The target was an Ecp2 effector protein domain-containing protein from an unclassified Pseudogymnoascus.

Target sequence: MLYSTLSSLLFAAIASGAAISVPEGTLESKRDGFVGCYNVHNNPDWMKKSEFTRGIDTICDGWRNIVLTPGQVLSRSLPGFVLEDNRDAFFVGSYRNTGAFDHTFDYDYCRQKMGTIRESCSGAHDDTYGGEWHDTVYVTADTNAA

Starting minibinder: MTIIVKPEEVRVYVDSEDFSLGEEHKGKLETLKDGNFERQRIYVEDENGKYVPLKDIVRSLKVYDENGNPLEVDVLFD

Structure prediction before any mutation:
Amino acid sequence: MLYSTLSSLLFAAIASGAAISVPEGTLESKRDGFVGCYNVHNNPDWMKKSEFTRGIDTICDGWRNIVLTPGQVLSRSLPGFVLEDNRDAFFVGSYRNTGAFDHTFDYDYCRQKMGTIRESCSGAHDDTYGGEWHDTVYVTADTNAA
Amino acid sequence: MTIIVKPEEVRVYVDSEDFSLGEEHKGKLETLKDGNFERQRIYVEDENGKYVPLKDIVRSLKVYDENGNPLEVDVLFD
Repeated sequence: MLYSTLSSLLFAAIASGAAISVPEGTLESKRDGFVGCYNVHNNPDWMKKSEFTRGIDTICDGWRNIVLTPGQVLSRSLPGFVLEDNRDAFFVGSYRNTGAFDHTFDYDYCRQKMGTIRESCSGAHDDTYGGEWHDTVYVTADTNAA
Repeated sequence: MTIIVKPEEVRVYVDSEDFSLGEEHKGKLETLKDGNFERQRIYVEDENGKYVPLKDIVRSLKVYDENGNPLEVDVLFD
């Protein structure tokens, strides 16, 4: 029974997002990417998922073939969007290489992770208020009233 | 070949380390054209009246022209 080291990970006993050190040695713990949704304490600027998806498609398509050196960020702010309550809005997205090596913009990753944000940060009315995908490639998608 | 377009005077709302989203700043929007795509640089007037480059956007960026019309921007930060 060789799984005790994996099943004994203290990782589960500590809240997500805490600074935690995993044990050293033969035990390996991989941290998958995760979503952080934007602050619901302010009046969130909810957007219908279909409109948010239009923003995702527009942003991710605009960055094809760009090479990002370590630390570089692509950021795009798109007016001409509408919130669920019909206020005019911006759709704002970003894509950052937080890794140690040059990274060619990955179109499928961009759409997938902004899509993950859309779904993870959704409300009860087929809407979303945006958030961040935290991994080696750091992705954000946000909605803001104009 | 990179072509620099004359900077456009703009109004900027940003949520970044140096600037707050809830506060309007004077800015300049410089457009560089490089083959099939265009890159932009944004400079924002600080509290001392100096225009400094916008370095990092964590959450939000809204840009308007002098007449209050919203503008699309597409920026690469180092």

All structures and binding outcomes below were computed, not measured.

## Mutant 1

Changing binder Phe77 to Ser improved predicted binding. The ring had rested against target Val73 and Ser75, whereas serine kept only the backbone hydrogen bonding to Val73. This strand position apparently needed main-chain pairing more than bulk. The mutant became the template, the best design so far and the basis for further substitutions.

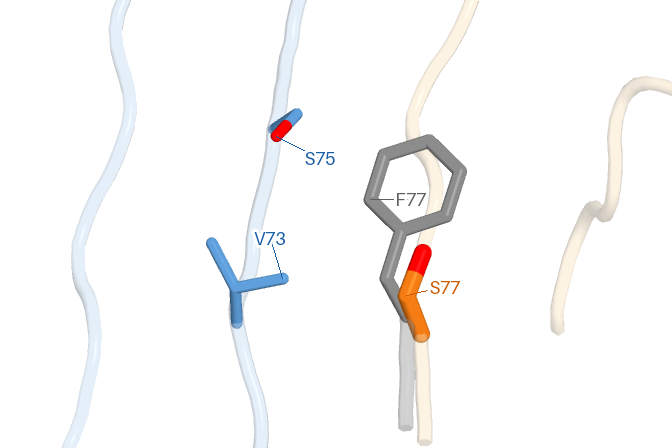
Phe77 to Ser, with the old side chain gray, the new one orange, and target Val73 and Ser75 blue. Throughout, dashed lines are the polar contacts of just the one model drawn; some don't hold up in repeat predictions, and the text doesn't count them.

## Mutant 2

With Pro70 to Phe, predicted affinity was lower than the template's. Both loop residues touched target Pro79 and Phe90, and phenylalanine also reached Asp88 and Ala146. Proline's rigidity may have been worth more than the added contact.

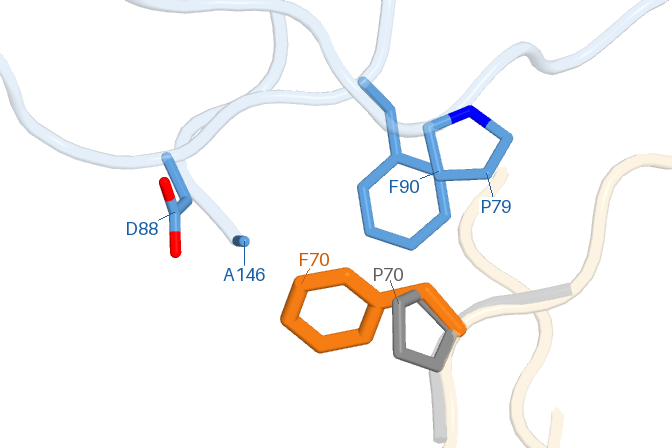
Pro70 to Phe beside target Pro79, Asp88, Phe90 and Ala146.

## Mutant 3

Val73 to Pro with Asp74 to His greatly reduced predicted binding, and no reliable complex was modelled. The valine had paired with the backbone of target Ser77, and the aspartate had hydrogen-bonded to target Trp63. Proline lacks the amide hydrogen used in strand pairing, but either substitution could have been responsible.

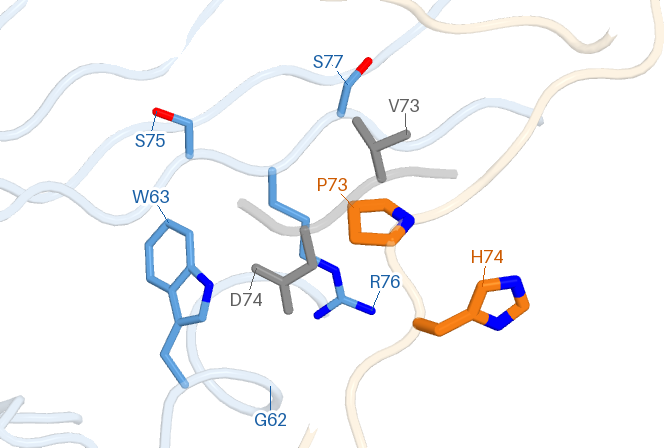
Val73 to Pro and Asp74 to His, overlaid on the template's pose near target Trp63, Arg76 and Ser77.

## Mutant 4

Val58 to Ala with Tyr64 to Phe was predicted to weaken binding. Position 64 still lay against target Phe90, while loop position 58 traded a glancing contact with target Thr140 for one with Val92. Binder Arg39 also lost touch with target Ile66. Neither substitution was clearly the cause.

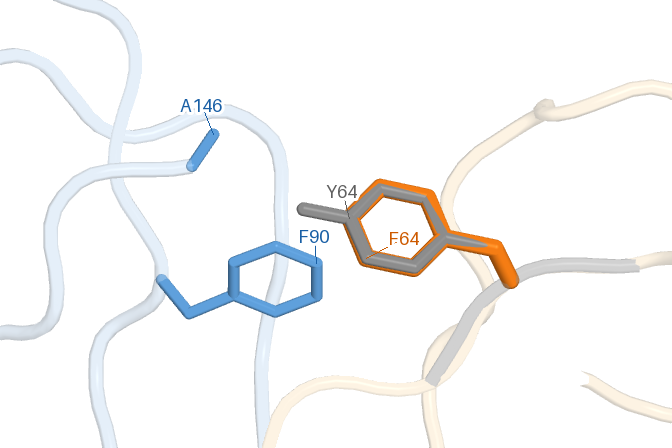
Tyr64 to Phe beside target Phe90 and Ala146.

## Mutant 5

Predicted affinity was much lower for Val73 to Leu with Asp78 to Leu, and the binder could not be placed reliably. Valine, which favors strands, had paired with target Ser77, and the terminal aspartate had touched target Gly71 and Gln72. Leucine may have suited either site poorly.

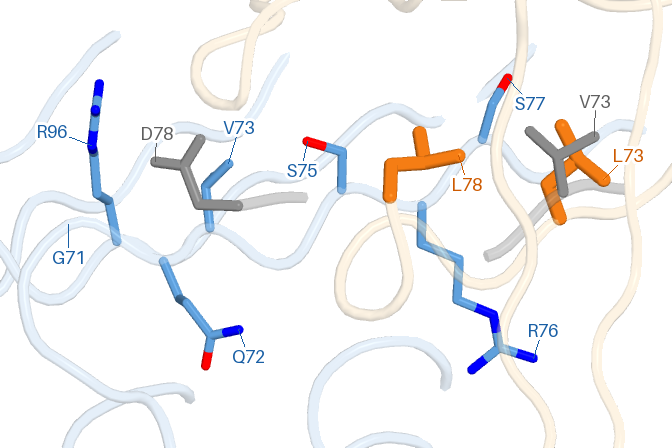
Val73 to Leu and Asp78 to Leu, overlaid on the template's pose near target Gly71, Gln72 and Ser77.

## Mutant 6

Asp56 to Phe left predicted binding essentially unchanged. The loop aspartate had formed a salt bridge with target Arg96, whereas phenylalanine found no lasting partner. The bridge therefore seemed dispensable, although the template was kept.

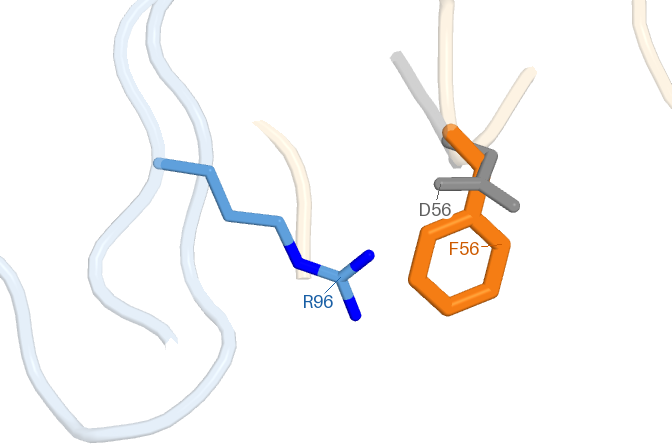
Asp56 to Phe beside target Arg96.

## Mutant 7

Val63 to Glu was predicted to weaken binding greatly, leaving no dependable model of the complex. The valine had only grazed target Phe90, so lost contact explained little. A charge here may have disturbed the binder's own packing.

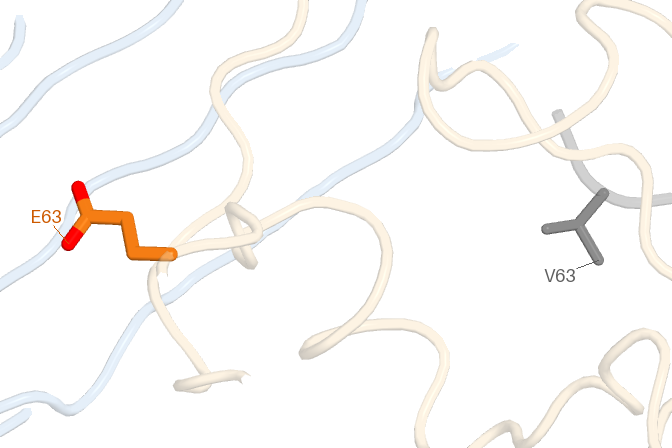
Val63 to Glu, overlaid on the template's pose, with no target residue close enough to draw.

## Mutant 8

Leu71 to Ile with Val75 to Leu sharply reduced predicted binding, and the binder's placement became uncertain. Its loop residue Leu71 had brushed target Ser77, Pro79 and Phe90, while its Val75 had paired with the backbone of target Ser75. These contacts did not explain why such conservative substitutions cost so much.

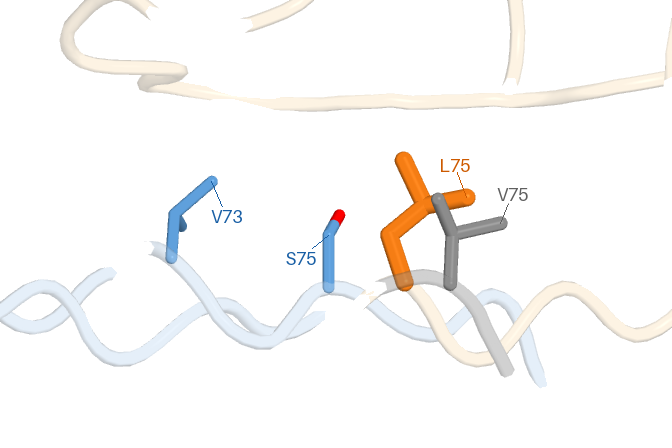
Val75 to Leu beside target Val73 and Ser75.

## Mutant 9

For Phe37 to Tyr with Leu76 to Ala, predicted affinity was much lower. Tyrosine gained contact with target Ile66, but where leucine had nestled against target Gln72 and Leu74, alanine only skimmed Val73 and Leu74. Lost hydrophobic packing was the likelier cause, though it was not tested alone.

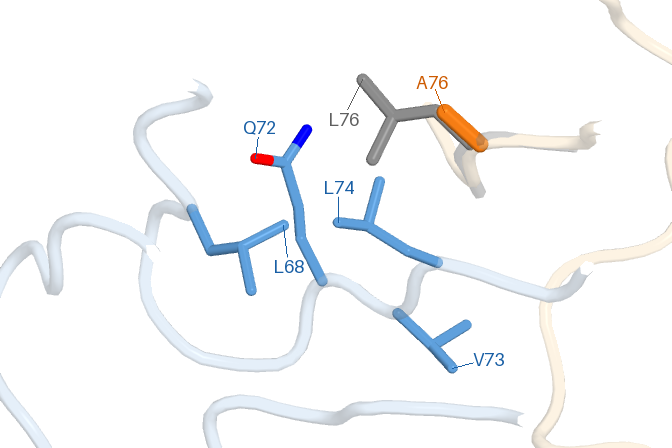
Leu76 to Ala beside target Leu68, Gln72, Val73 and Leu74.

## Mutant 10

Ile57 to Pro with Asp74 to Glu reduced predicted binding. Proline retained contact with target Val73 and Arg96 but lost Tyr138. Glutamate kept the hydrogen bond to target Trp63 and added a salt bridge to Arg76. The loss in the loop may have outweighed that gain.

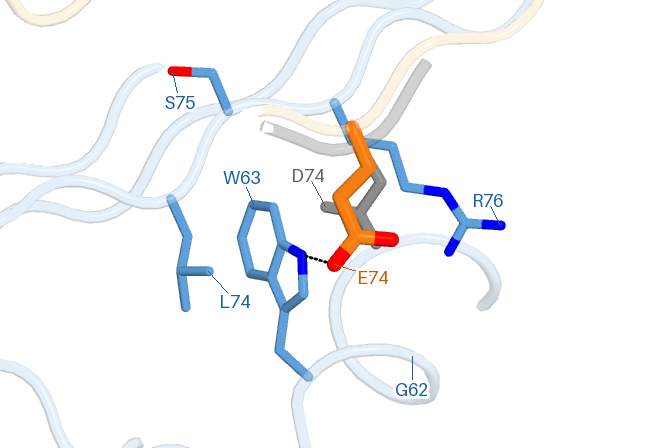
Asp74 to Glu beside target Trp63 and Arg76.

## Mutant 11

Ser60 to Thr with Leu71 to Gln was predicted to weaken binding severely, and no credible complex emerged. The serine had lightly touched target Asn144, and the leucine target Ser77, Pro79 and Phe90. Together with mutant 8, this hinted that binder Leu71 helped shape its loop.

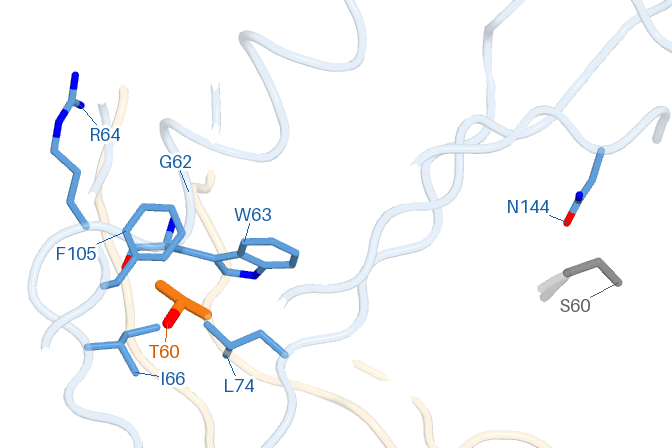
Ser60 to Thr, overlaid on the template's pose, with target residues including Trp63, Leu74 and Asn144.

## Mutant 12

Predicted binding was about the same after Arg39 to Met and Glu72 to Val, so neither was adopted. Methionine kept contact with target Ile66 and added Leu74. Valine still met target Leu78 and Pro79 but gave up the salt bridge to Arg76, and binder Arg59 parted from target Tyr38. Gains and losses may have cancelled.

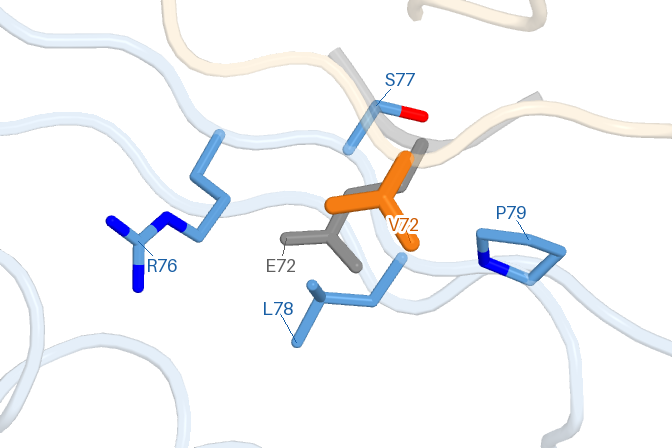
Glu72 to Val beside target Arg76, Leu78 and Pro79.

## Mutant 13

Asp74 to Ile greatly reduced predicted binding. Isoleucine still touched target Arg76, but its nonpolar side chain could not hydrogen-bond to Trp63. Binder Arg39 and Leu76 lost contact with target Ile66 and Gln72, respectively, although binder Ser77 gained hydrogen bonds to target Gln72 and Val73. This single substitution suggested that position 74 needed a polar group.

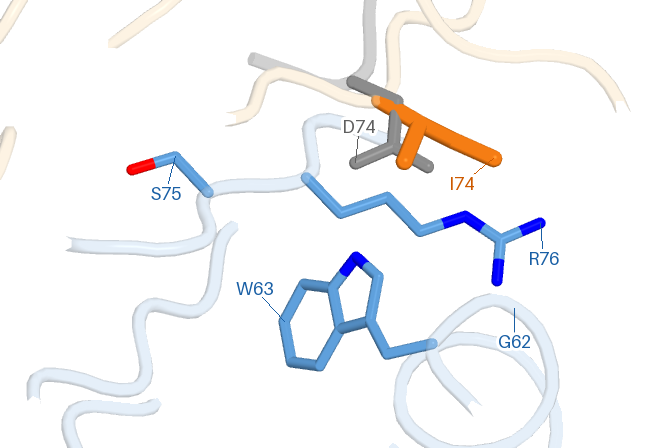
Asp74 to Ile beside target Trp63 and Arg76.

## Mutant 14

Arg59 to Gln with Ser77 to Ile left predicted binding roughly unchanged, and the template stood. Glutamine loosened the contact with target Tyr38. Perhaps in compensation, isoleucine added side-chain contact to its backbone pairing with target Val73, and binder Val75 settled against target Ser75.

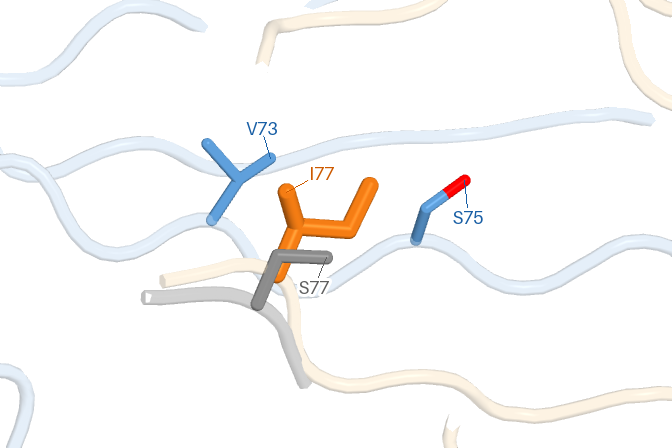
Ser77 to Ile beside target Val73 and Ser75.

## Mutant 15

With Arg39 to Gln and Asp56 to Gln, predicted affinity was similar, and neither was retained. Binder Gln39 only grazed target Ile66 and Leu74. Binder Gln56 replaced the salt bridge with hydrogen bonds to target Arg96 and the Gly71 backbone, again suggesting that its charge was optional.

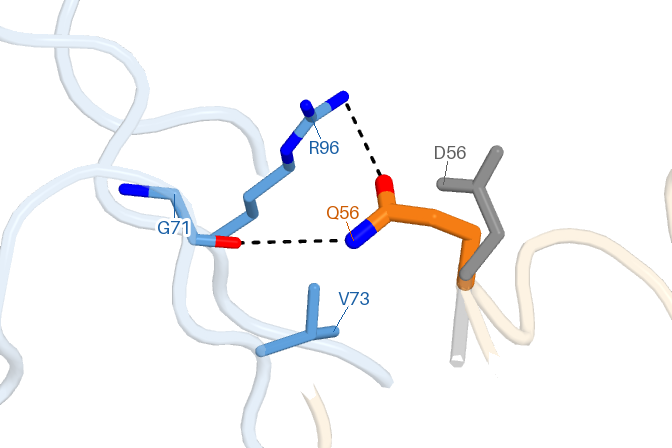
Asp56 to Gln beside target Gly71, Val73 and Arg96.

## Mutant 16

Ile57 to Gln with Val75 to Leu was predicted to strengthen binding. Glutamine preserved the contacts with target Val73, Arg96 and Tyr138 and added hydrogen bonds to Ser94 and the Tyr138 backbone, so an amide seemed to suit this partly polar site. Leucine kept the backbone pairing with target Ser75 and also leaned against that residue. Either substitution could have helped, and both entered the template. Leu75 had also appeared in mutant 8, making Leu71 to Ile the likelier problem there.

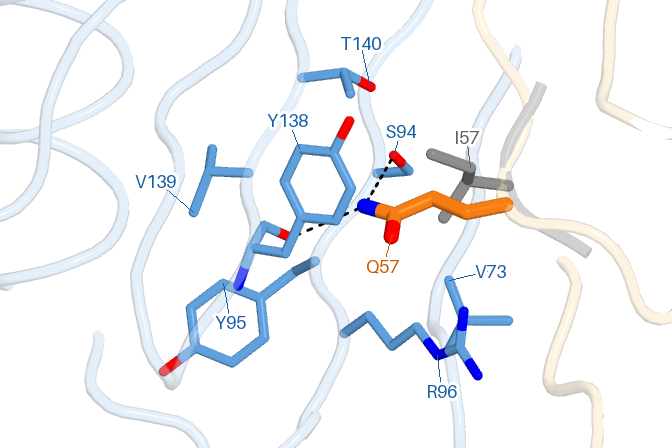
Ile57 to Gln beside target Val73, Ser94, Arg96 and Tyr138.

## Mutant 17

Predicted affinity was higher with Pro7 to Thr and Glu72 to Asp.

Position 7 had no persistent target contact before or after. Aspartate maintained the salt bridge to target Arg76 and contact with Pro79, but no longer reached Leu78. The contacts did not explain the gain, though threonine may have suited the binder's first strand better than proline. Both substitutions joined the template.

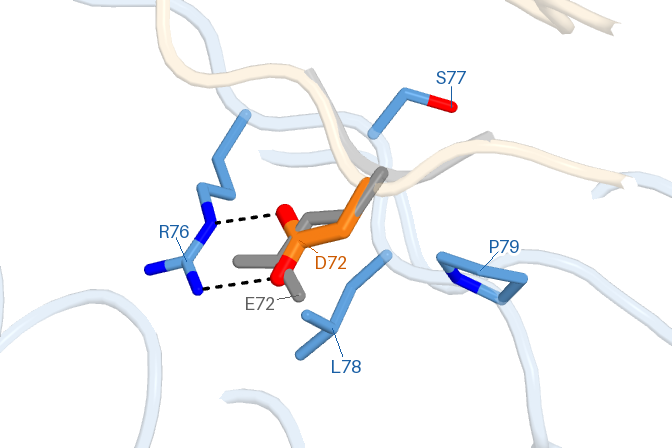
Glu72 to Asp beside target Arg76, Leu78 and Pro79.

## Mutant 18

Val10 to Pro with Ser77 to Ile reduced predicted binding. Position 10 still lacked a lasting target contact, and position 77 stayed paired with target Val73. However, binder Gln57 lost its contact with target Arg96 and its hydrogen bond to Tyr138, and binder Ser60 lost its bond to target Asn144. Proline in a strand may have distorted the fold.

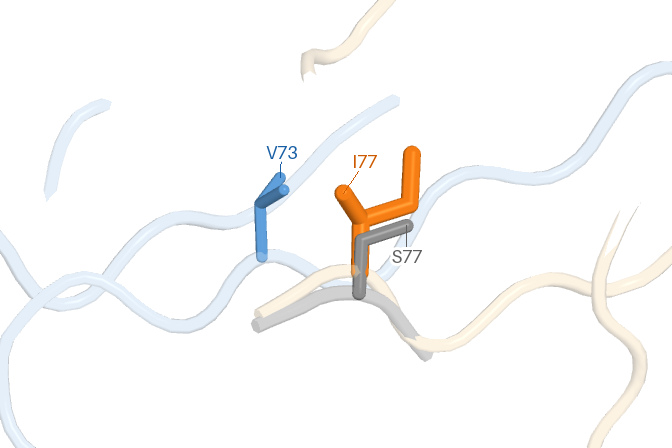
Ser77 to Ile beside target Val73.

## Mutant 19

Asp18 to Leu with Arg59 to Pro was predicted to weaken binding greatly. Position 18 engaged the target in neither form, while proline abandoned target Tyr38 and merely brushed Val92. The binder shifted, and its Gln57 and Ser60 lost the same interactions as in mutant 18, possibly because proline disrupted the strand.

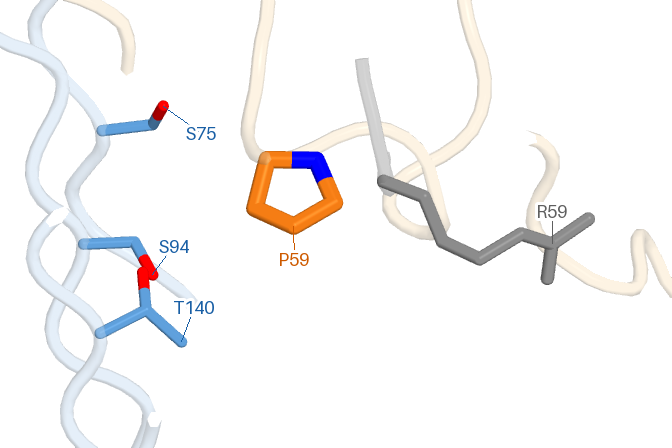
Arg59 to Pro near target Ser75, Ser94 and Thr140, with the template overlaid on the mutant's pose.

## The resulting design

The best design was mutant 17, carrying Pro7 to Thr, Ile57 to Gln, Glu72 to Asp, Val75 to Leu and Phe77 to Ser. Its predicted binding was greatly improved over the start, and its interface was modelled with confidence.

Final minibinder: MTIIVKTEEVRVYVDSEDFSLGEEHKGKLETLKDGNFERQRIYVEDENGKYVPLKDQVRSLKVYDENGNPLDVDLLSD

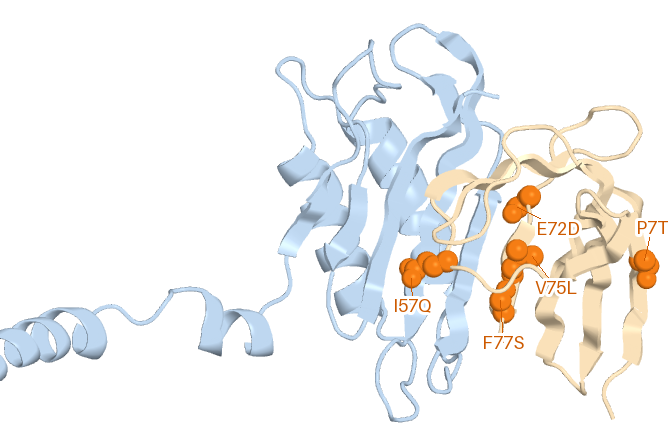
The final complex, with the target pale blue, the binder pale orange and the substituted side chains as orange spheres.

The predictions favored a binder strand whose positions 73, 75 and 77 paired with the backbone of target Ser77, Ser75 and Val73, respectively. Valine, leucine and serine served best in those places. Between them, the models preferred aspartate at 74, facing target Trp63 and Arg76, and a sizeable hydrophobic residue at 76, against target Gln72 and Leu74.

Around this strand, the favored design offered glutamine at 57 to target Ser94 and Tyr138, and a short acid at 72 to target Arg76. Binder Ser60 and Leu61 hydrogen-bonded to target Asn144, while binder Lys62, Tyr64 and Pro70 covered target Phe90. Binder positions 39 and 56 appeared tolerant.

The predictions argued against phenylalanine at binder positions 70 and 77, glutamate at 63 and isoleucine at 74. On the less certain evidence of paired substitutions, they also discouraged replacing binder Leu71 or Val73, trimming Leu76, and putting proline into the strands.